# Minibinder design against a Nitrospirota Roadblock/LAMTOR2 domain-containing protein

Target sequence: MNFKESLKKLSEKIDDLMGVAIAASDGIIVEEYRADPTLDLNSIVAEFGALWRTVDKTSQSVELGSSQEITIVTERAVVLVKKINPEYFLLLAVASEKNFGKGRFLLRMEAATLVEELS

Starting binder: MRFRELWAFIFDEDGYEVDEVGIIFTDPDITPEEVLEAARAIVARFRATGEPLTLEFYLVDEHGRPSEAGAVSVNLADNDEENDENLKKLVNQ

This is the structural model for those sequences.
């Protein structure tokens, strides 16, 4: 599978996309697409990946199991993080809530596809 | 083919998502005609509002993956026959 083309095709379905990345659980990007090449997606993935690991630890500590997804709405963006497997996650950043439901759905679909590719 | 989920995302004239409907099918033997009827029911629900909406449908297979043909769009400004022909693409792709 060509991950770069897969992420680019995903981005074409979301018109307010800022960026999307496949990352390892330690925050290292495997593949990415940025609508604006000046976007600091590395920092976004590192910071929100670290946050996700904390949420995952929290959910497990209260015996709810591993965290499957997080949505964070900020003044300038909506950041969605979706678990692929214990070693990888997807991160999607969009500029507004304009496509929130569709964006969340498409991210879930992409994660499901990637489970087979990254196992 | 086993159908697992049907999703519709509803957009206004400005392209904002204003609603969504997700259906999880519990019958493992659900037929294409039953899926199409579910999609028709969603169209009818939003047509009754009188709003100029666009609906984007996705069908999810038993493995949790979207149909290869991608989204099927229905613009409620189009007539019922055009919309129904577009909906049929959802199960015939």
């Amino acid at each position: 599978m060509n991950f770069k083309e897969s992420l680019k095709k995903l981005s074409e379905k979301i018109d307010d996309l800022m960026g999307v990345a496949i990352a390892a659980s330690d925050g290292i990007i495997v593949e990415e697409y940025r609508a604006d090449p000046t976007l600091d997606l590395n920092s976004i993935v590192a910071e929100f990946g670290a946050l996700w690991r904390t949420v995952d630890k929290t959910s497990q500590s209260v015996e709810l199991g591993s965290s499957q997804e997080i949505t964070i709405v900020t003044e300038r963006a909506v950041v969605l993080v979706k678990k692929i497997n214990p070693e990888y996650f997807l991160l999607l950043a969009v500029a507004s809530e304009k496509n929130f439901g569709k964006g969340r759905f498409l991210l879930r679909m992409e994660a499901a596809t990637l489970v087979e590719e990254l196992s | 083919m086993r159908f697992r989920e049907l999703w519709a995302f509803i957009f206004d004239e400005d392209g904002y998502e204003v609603d969504e409907v997700g259906i999880i099918f519990t019958d493992p033997d659900i037929t294409p005609e039953e899926v199409l009827e579910a999609a028709r029911a969603i169209v009818a629900r939003f047509r009754a509002t009188g709003e100029p909406l666009t609906l984007e449908f996705y069908l999810v297979d038993e493995h949790g993956r979207p149909s290869e043909a991608g989204a099927v769009s229905v613009n409620l400004a189009d007539n019922d026959e055009e919309n129904d022909e577009n909906l049929k693409k959802l199960v015939n792709q």

All structures and binding effects here are model predictions, and experiments might show otherwise.

## Round 1: E5→D, F9→H, F11→V, Y16→Q

On the binder's first strand, E5 formed a salt bridge with target R108, F9 lay against target G101, K102 and F105, and F11 touched K102. Binder loop residue Y16 rested on target K98.

Per the model, these swaps probably lowered affinity sharply, so the starting design remained the reference. The variant had no reliable pose. Losing three aromatic rings may have removed too much packing, but no single swap could be blamed.

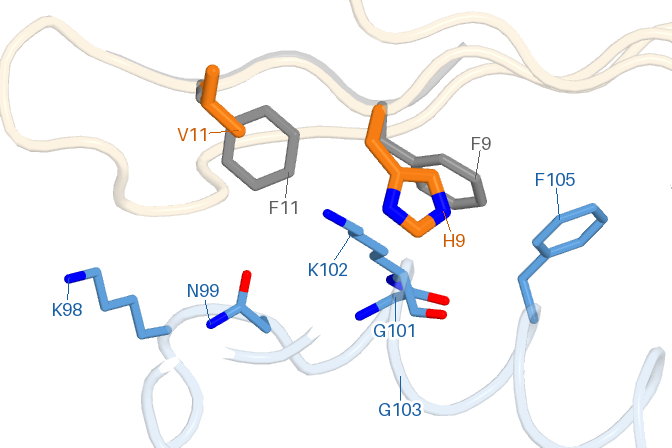
F9→H and F11→V, overlaid on the earlier pose near target G101, K102 and F105, with old side chains gray, new ones orange and target residues blue. Each close-up shows one of several predicted models, with close polar atoms joined by dashes; some don't hold up in repeat predictions, and the text doesn't count them.

## Round 2: E17→D

Binder loop residue E17 made a backbone-to-backbone hydrogen bond with target K98, hydrogen-bonded to the backbone of G101 and K102, and packed against G101.

Under this swap, predicted affinity went down, and E17 stayed. Aspartate kept the hydrogen bonds, and binder D14 added one to K98, but the G101 packing disappeared. Glutamate's extra methylene probably supplied that close fit.

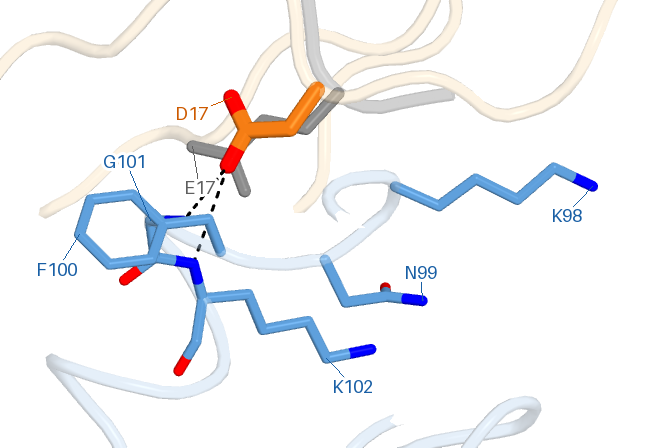
E17→D beside target K98, G101 and K102.

## Round 3: Y16→H

The binder's Y16 leaned on K98 in a target loop.

The short version for this swap: likely no change in predicted binding, and the reference stood. Histidine also packed on K98, suggesting that a smaller ring could cover the lysine adequately.

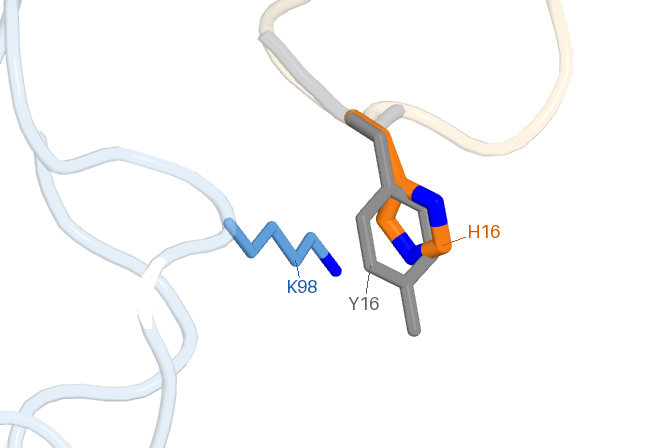
Y16→H beside target K98.

## Round 4: Y16→F, Y58→F, G64→I, R65→T

Besides Y16 on target K98, this round involved Y58, on the binder's third strand against target F105 and L106. On the fourth strand, G64 grazed target M109 and A112, and R65 paired with target E116.

Together, the swaps left predicted binding about level and were not retained. Both phenylalanines kept their packing, with F58 also reaching K102. I64 found no lasting contact, and T65 only brushed target T113. Neither tyrosine hydroxyl seemed essential, although gains and losses could have cancelled.

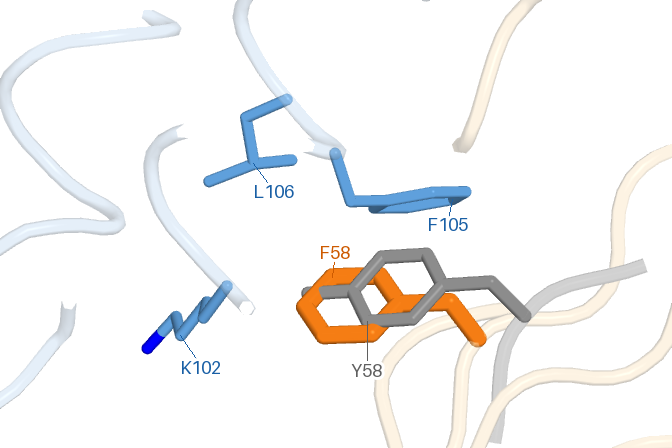
Y58→F among target K102, F105 and L106.

## Round 5: E56→M

E56, on the binder's third strand, formed a salt bridge with target K102.

According to the model, methionine probably weakened binding, so E56 was kept. M56 still packed on K102, but nonpolar contact apparently could not replace an opposing charge.

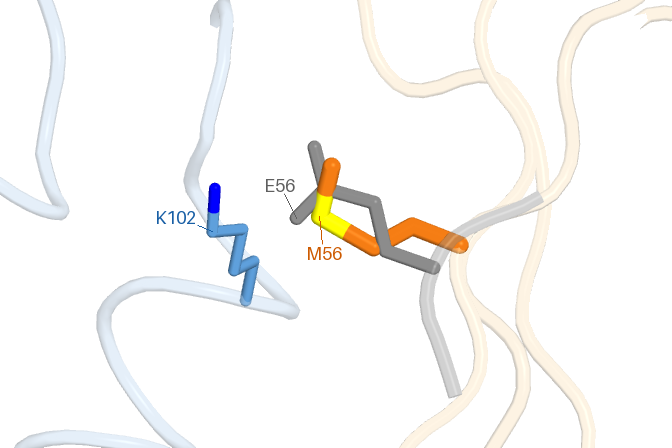
E56→M beside target K102.

## Round 6: W7→Y

W7, on the binder's first strand, packed against target F105.

With tyrosine there, computed affinity fell, and the swap was dropped. Y7 still touched F105 and gained a hydrogen bond to target R108. Tryptophan's broader ring was probably worth more than that added polar contact.

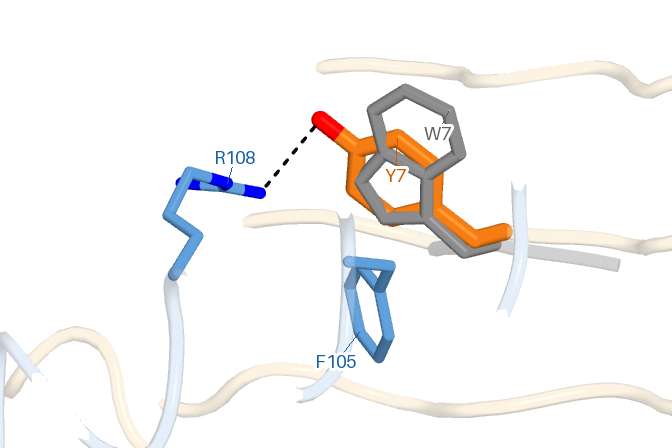
W7→Y near target F105 and R108.

## Round 7: R65→Q

The binder's R65 reached from the fourth strand to pair with target E116.

In short, the prediction was for essentially unchanged binding, and the reference stayed. Q65 hydrogen-bonded to target T113 instead. Either this compensated for the salt bridge or neither contact contributed much.

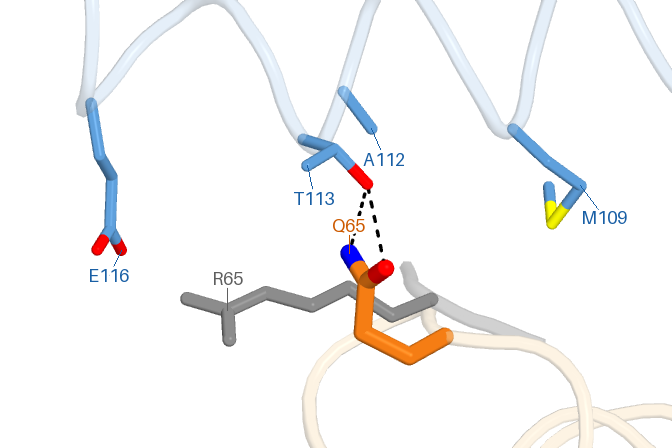
R65→Q near target T113 and E116.

## Round 8: E5→N, F9→Y, F11→W, Y16→Q

Binder E5 paired with target R108, while the rings of F9, F11 and Y16 covered target K98, G101, K102 and F105 between them.

The predicted consequence was much worse binding, and the set was discarded. No dependable pose emerged. Larger rings may have crowded the target helix, but this round also shared Y16→Q and a change at E5 with round 1, leaving the cause open.

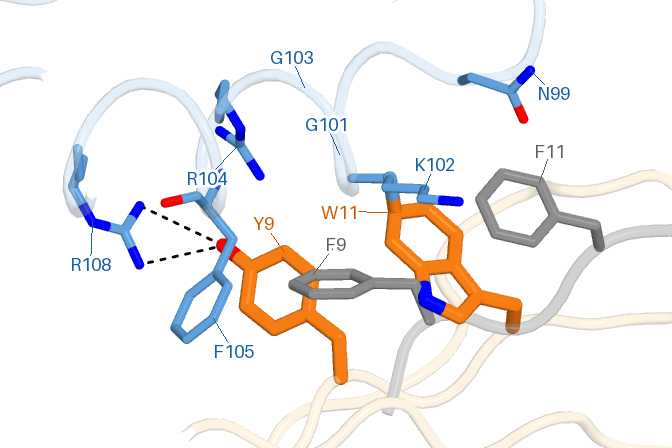
F9→Y and F11→W near target G101, K102, F105 and R108.

## Round 9: F9→M

The binder's F9 spanned G101, K102 and F105 at the start of a target helix.

Per the model, this swap probably reduced affinity, so F9 remained. Methionine held only the F105 contact. Glycine leaves a helix surface exposed, and a flat ring likely covered that spot better than a flexible chain.

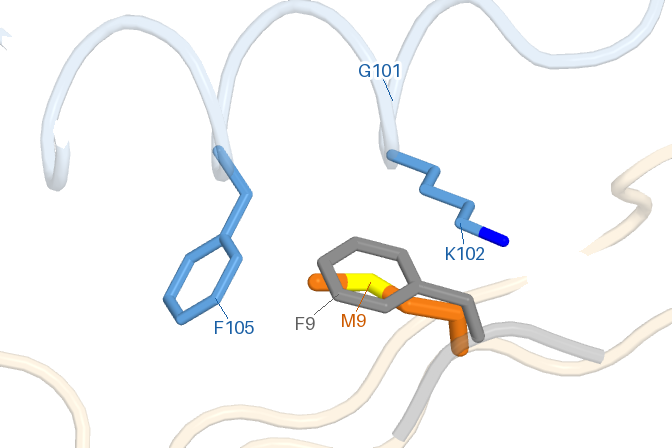
F9→M against target G101, K102 and F105.

## Round 10: G64→Y

With no side chain, G64 on the binder's fourth strand only skimmed target M109 and A112.

Under this swap, predicted affinity went up, and the variant became the reference. Y64 packed on M109, and the pose shifted: binder R65 paired with target E117, P66 reached target E110, and S67 met target S6, while Y58 left L106. The ring's cover of the methionine probably helped, though the rearrangement may have contributed too.

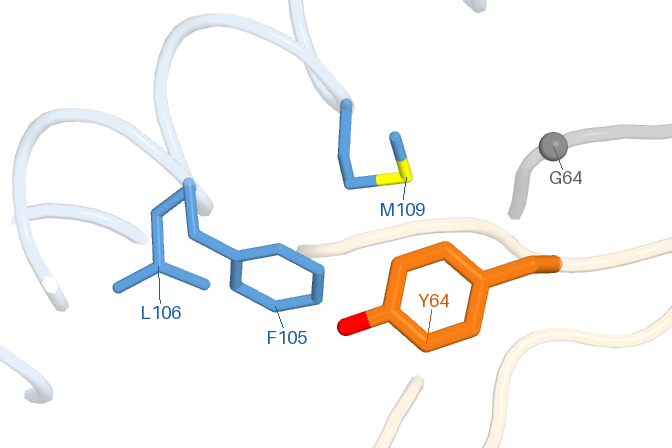
G64→Y near target F105, L106 and M109, with the old binder overlaid on the new pose.

## Round 11: G70→R

G70, farther along the binder's fourth strand, had no stable contact with the target.

The model's short answer was likely worse binding, so G70 stayed. Arginine made no stable contact either. Binder Y64 gained target A112 and binder S67 lost target S6, but these shifts did not clearly explain the decline.

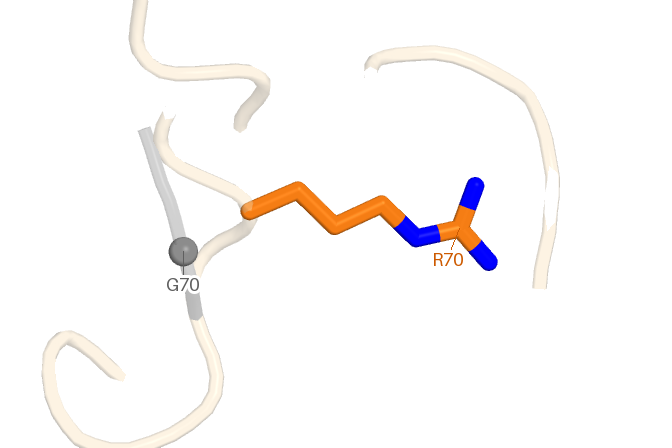
G70→R, with no target residue near enough to draw.

## Round 12: E20→Q, I30→V, R65→E, P66→I

E20, on the binder's second strand, grazed target G101, and loop residue I30 had no lasting target contact. R65 paired with target E117. P66 packed on target M109 and E110, and its backbone hydrogen-bonded to target K13.

Modelled binding worsened, and the reference was unchanged. Q20 and V30 added no contacts, E65 merely brushed target T113, and I66 lay on F105 and M109. Binder Y64 lost M109 and S67 lost S6. Charge reversal near the target's glutamates or the disturbed packing could have been responsible.

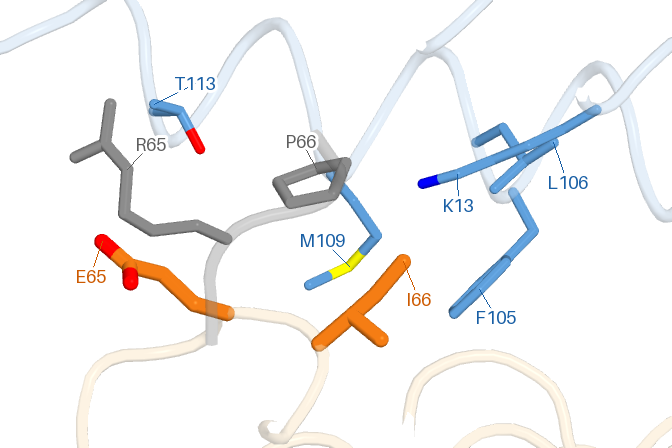
P66→I and R65→E near target K13, F105, M109 and T113, with the old binder overlaid on the new pose.

## Round 13: P66→L

Binder P66 sat against target M109 and E110, with its backbone bonded to K13.

By the model's estimate, leucine probably lowered affinity, and it was not adopted here. L66 packed on F105 and M109, but the K13 bond went, as did binder Y64's contact with M109 and S67's with S6. In this background, the new packing apparently did not repay those losses.

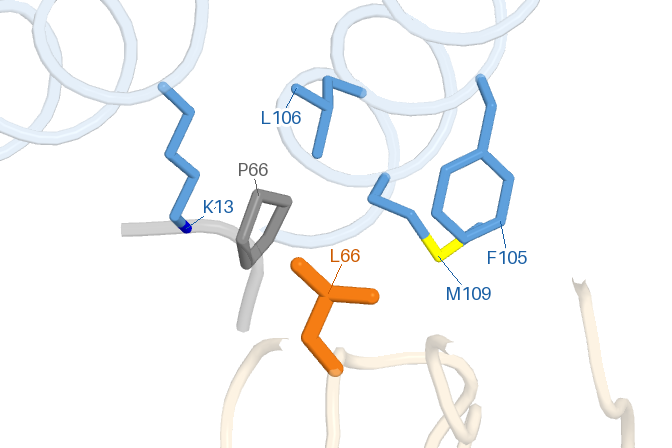
P66→L near target K13, F105 and M109, with the old binder overlaid on the new pose.

## Round 14: S67→V

S67, on the binder's fourth strand, touched target S6 and K9.

With valine in place, expected affinity dropped, so serine stayed. V67 had no persistent contact, and the links from binder Y64, R65 and P66 to target M109, E117 and E110, respectively, were lost. A branched, nonpolar side chain may have fitted this polar edge poorly.

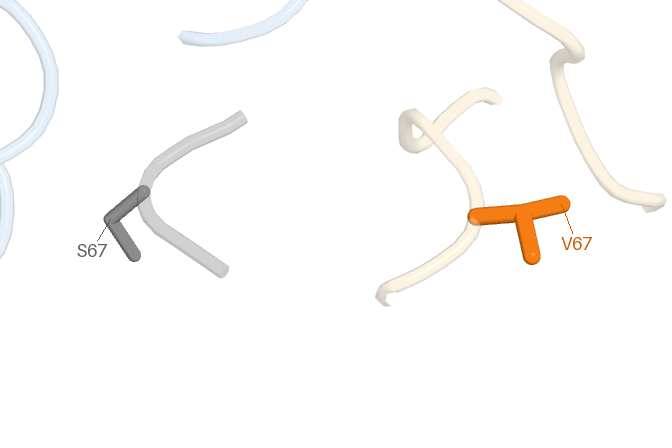
S67→V, with the old binder overlaid on the new pose and no target residue close enough to draw.

## Round 15: V60→I

V60, on the binder's third strand, packed against target F105 and M109.

The prediction in brief was far worse binding, and V60 was kept. Isoleucine touched the same residues, and binder Y58 even regained L106, so the contacts did not explain the result. One possibility was that the site had no room for another carbon.

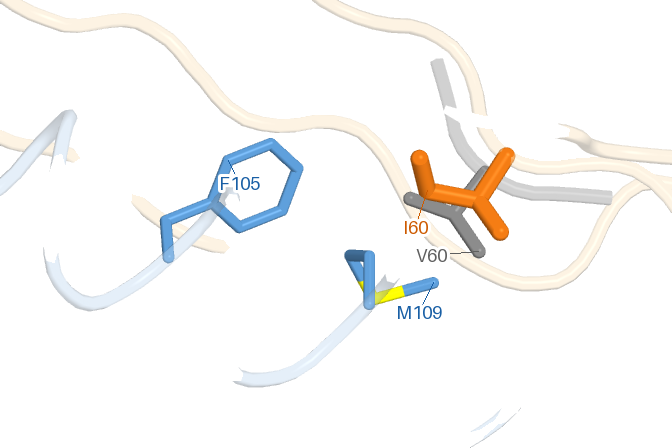
V60→I against target F105 and M109.

## Round 16: I30→V, P66→L, V74→S, L90→M

Binder loop residues I30 and V74, and L90 in its second helix, made no sustained target contact. P66 engaged target K13, M109 and E110.

Predicted binding improved, and all four swaps entered the reference. L66 packed on F105 and M109, while the other three still made no lasting contact. Binder Y58 regained L106, Y64 added A112, and E68 formed a salt bridge with target K13, although R65 lost E117 and S67 lost S6. Unlike in round 13, Y64 kept M109. Since P66→L alone had fared worse, the accompanying swaps presumably mattered, perhaps by adjusting the fold, but none was isolated.

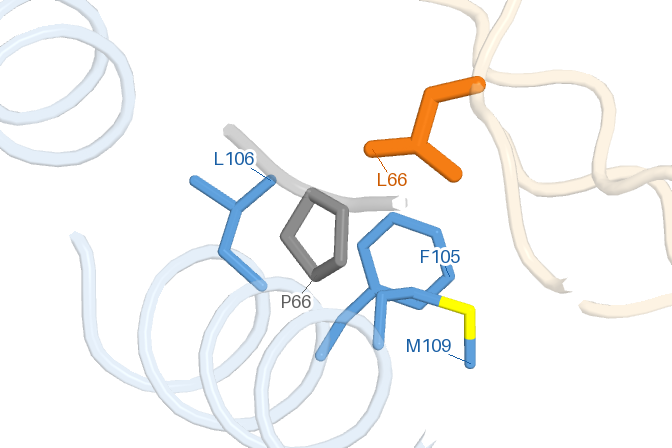
P66→L near target F105, L106 and M109, with the old binder overlaid on the new pose.

## Round 17: F9→W, E17→P, E20→S, L66→D

Binder F9 covered target G101, K102 and F105, E17 hydrogen-bonded to K98, G101 and K102, E20 skimmed G101, and L66 packed on F105 and M109.

Per the model, this set probably cut affinity severely, and the reference stood. No trustworthy pose was found. Proline lacks both a backbone NH and glutamate's carboxylate, aspartate brought charge to a nonpolar patch, and tryptophan added bulk. Any of these could have contributed.

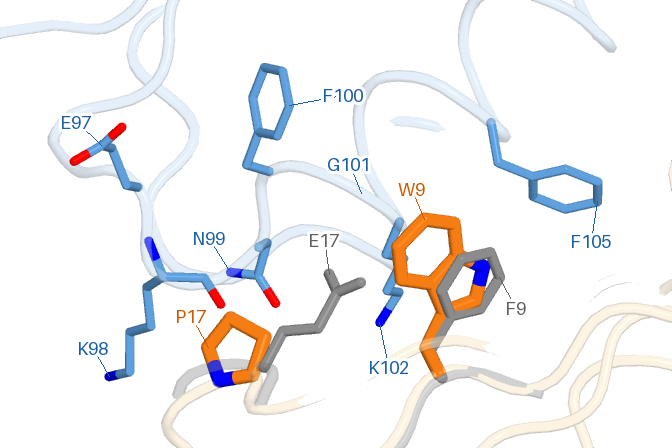
E17→P and F9→W, overlaid on the earlier pose near target K98, G101, K102 and F105.

## What the predictions favored

The best design came from round 16, carrying I30→V, G64→Y, P66→L, V74→S and L90→M. It had a confidently modelled interface and far better predicted binding than the start.

Final binder: MRFRELWAFIFDEDGYEVDEVGIIFTDPDVTPEEVLEAARAIVARFRATGEPLTLEFYLVDEHYRLSEAGAVSSNLADNDEENDENLKKMVNQ

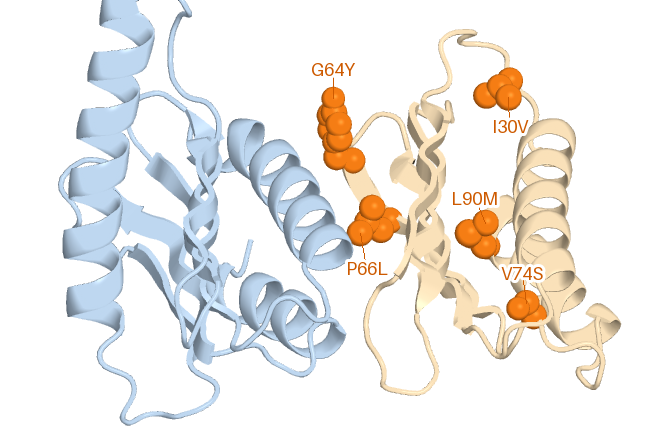
The final complex, with the target pale blue, the binder pale orange and side chains that differ from the start as orange spheres.

The predictions favored close nonpolar cover of the target helix around F105 and M109. On the binder, that meant tryptophan at 7, phenylalanine at 9, valine at 60 and rings at 58 and 64. Leucine at 66 was favored only with its accompanying swaps.

Around that patch, they favored glutamate at binder 17, for the target backbone at K98, G101 and K102, and at 56, for the charge of K102. Binder E5 and E68 also paired with target R108 and K13, and F11 packed on K102, though none was tested alone. Position 16 tolerated other rings, and 65 did without its salt bridge.

The changes to avoid, by these predictions, were smaller side chains at binder 7, 9 or 17, a neutral one at 56, valine at 67, arginine at 70, several first-strand contacts swapped at once along with Y16, and, most sharply among single swaps, isoleucine at 60.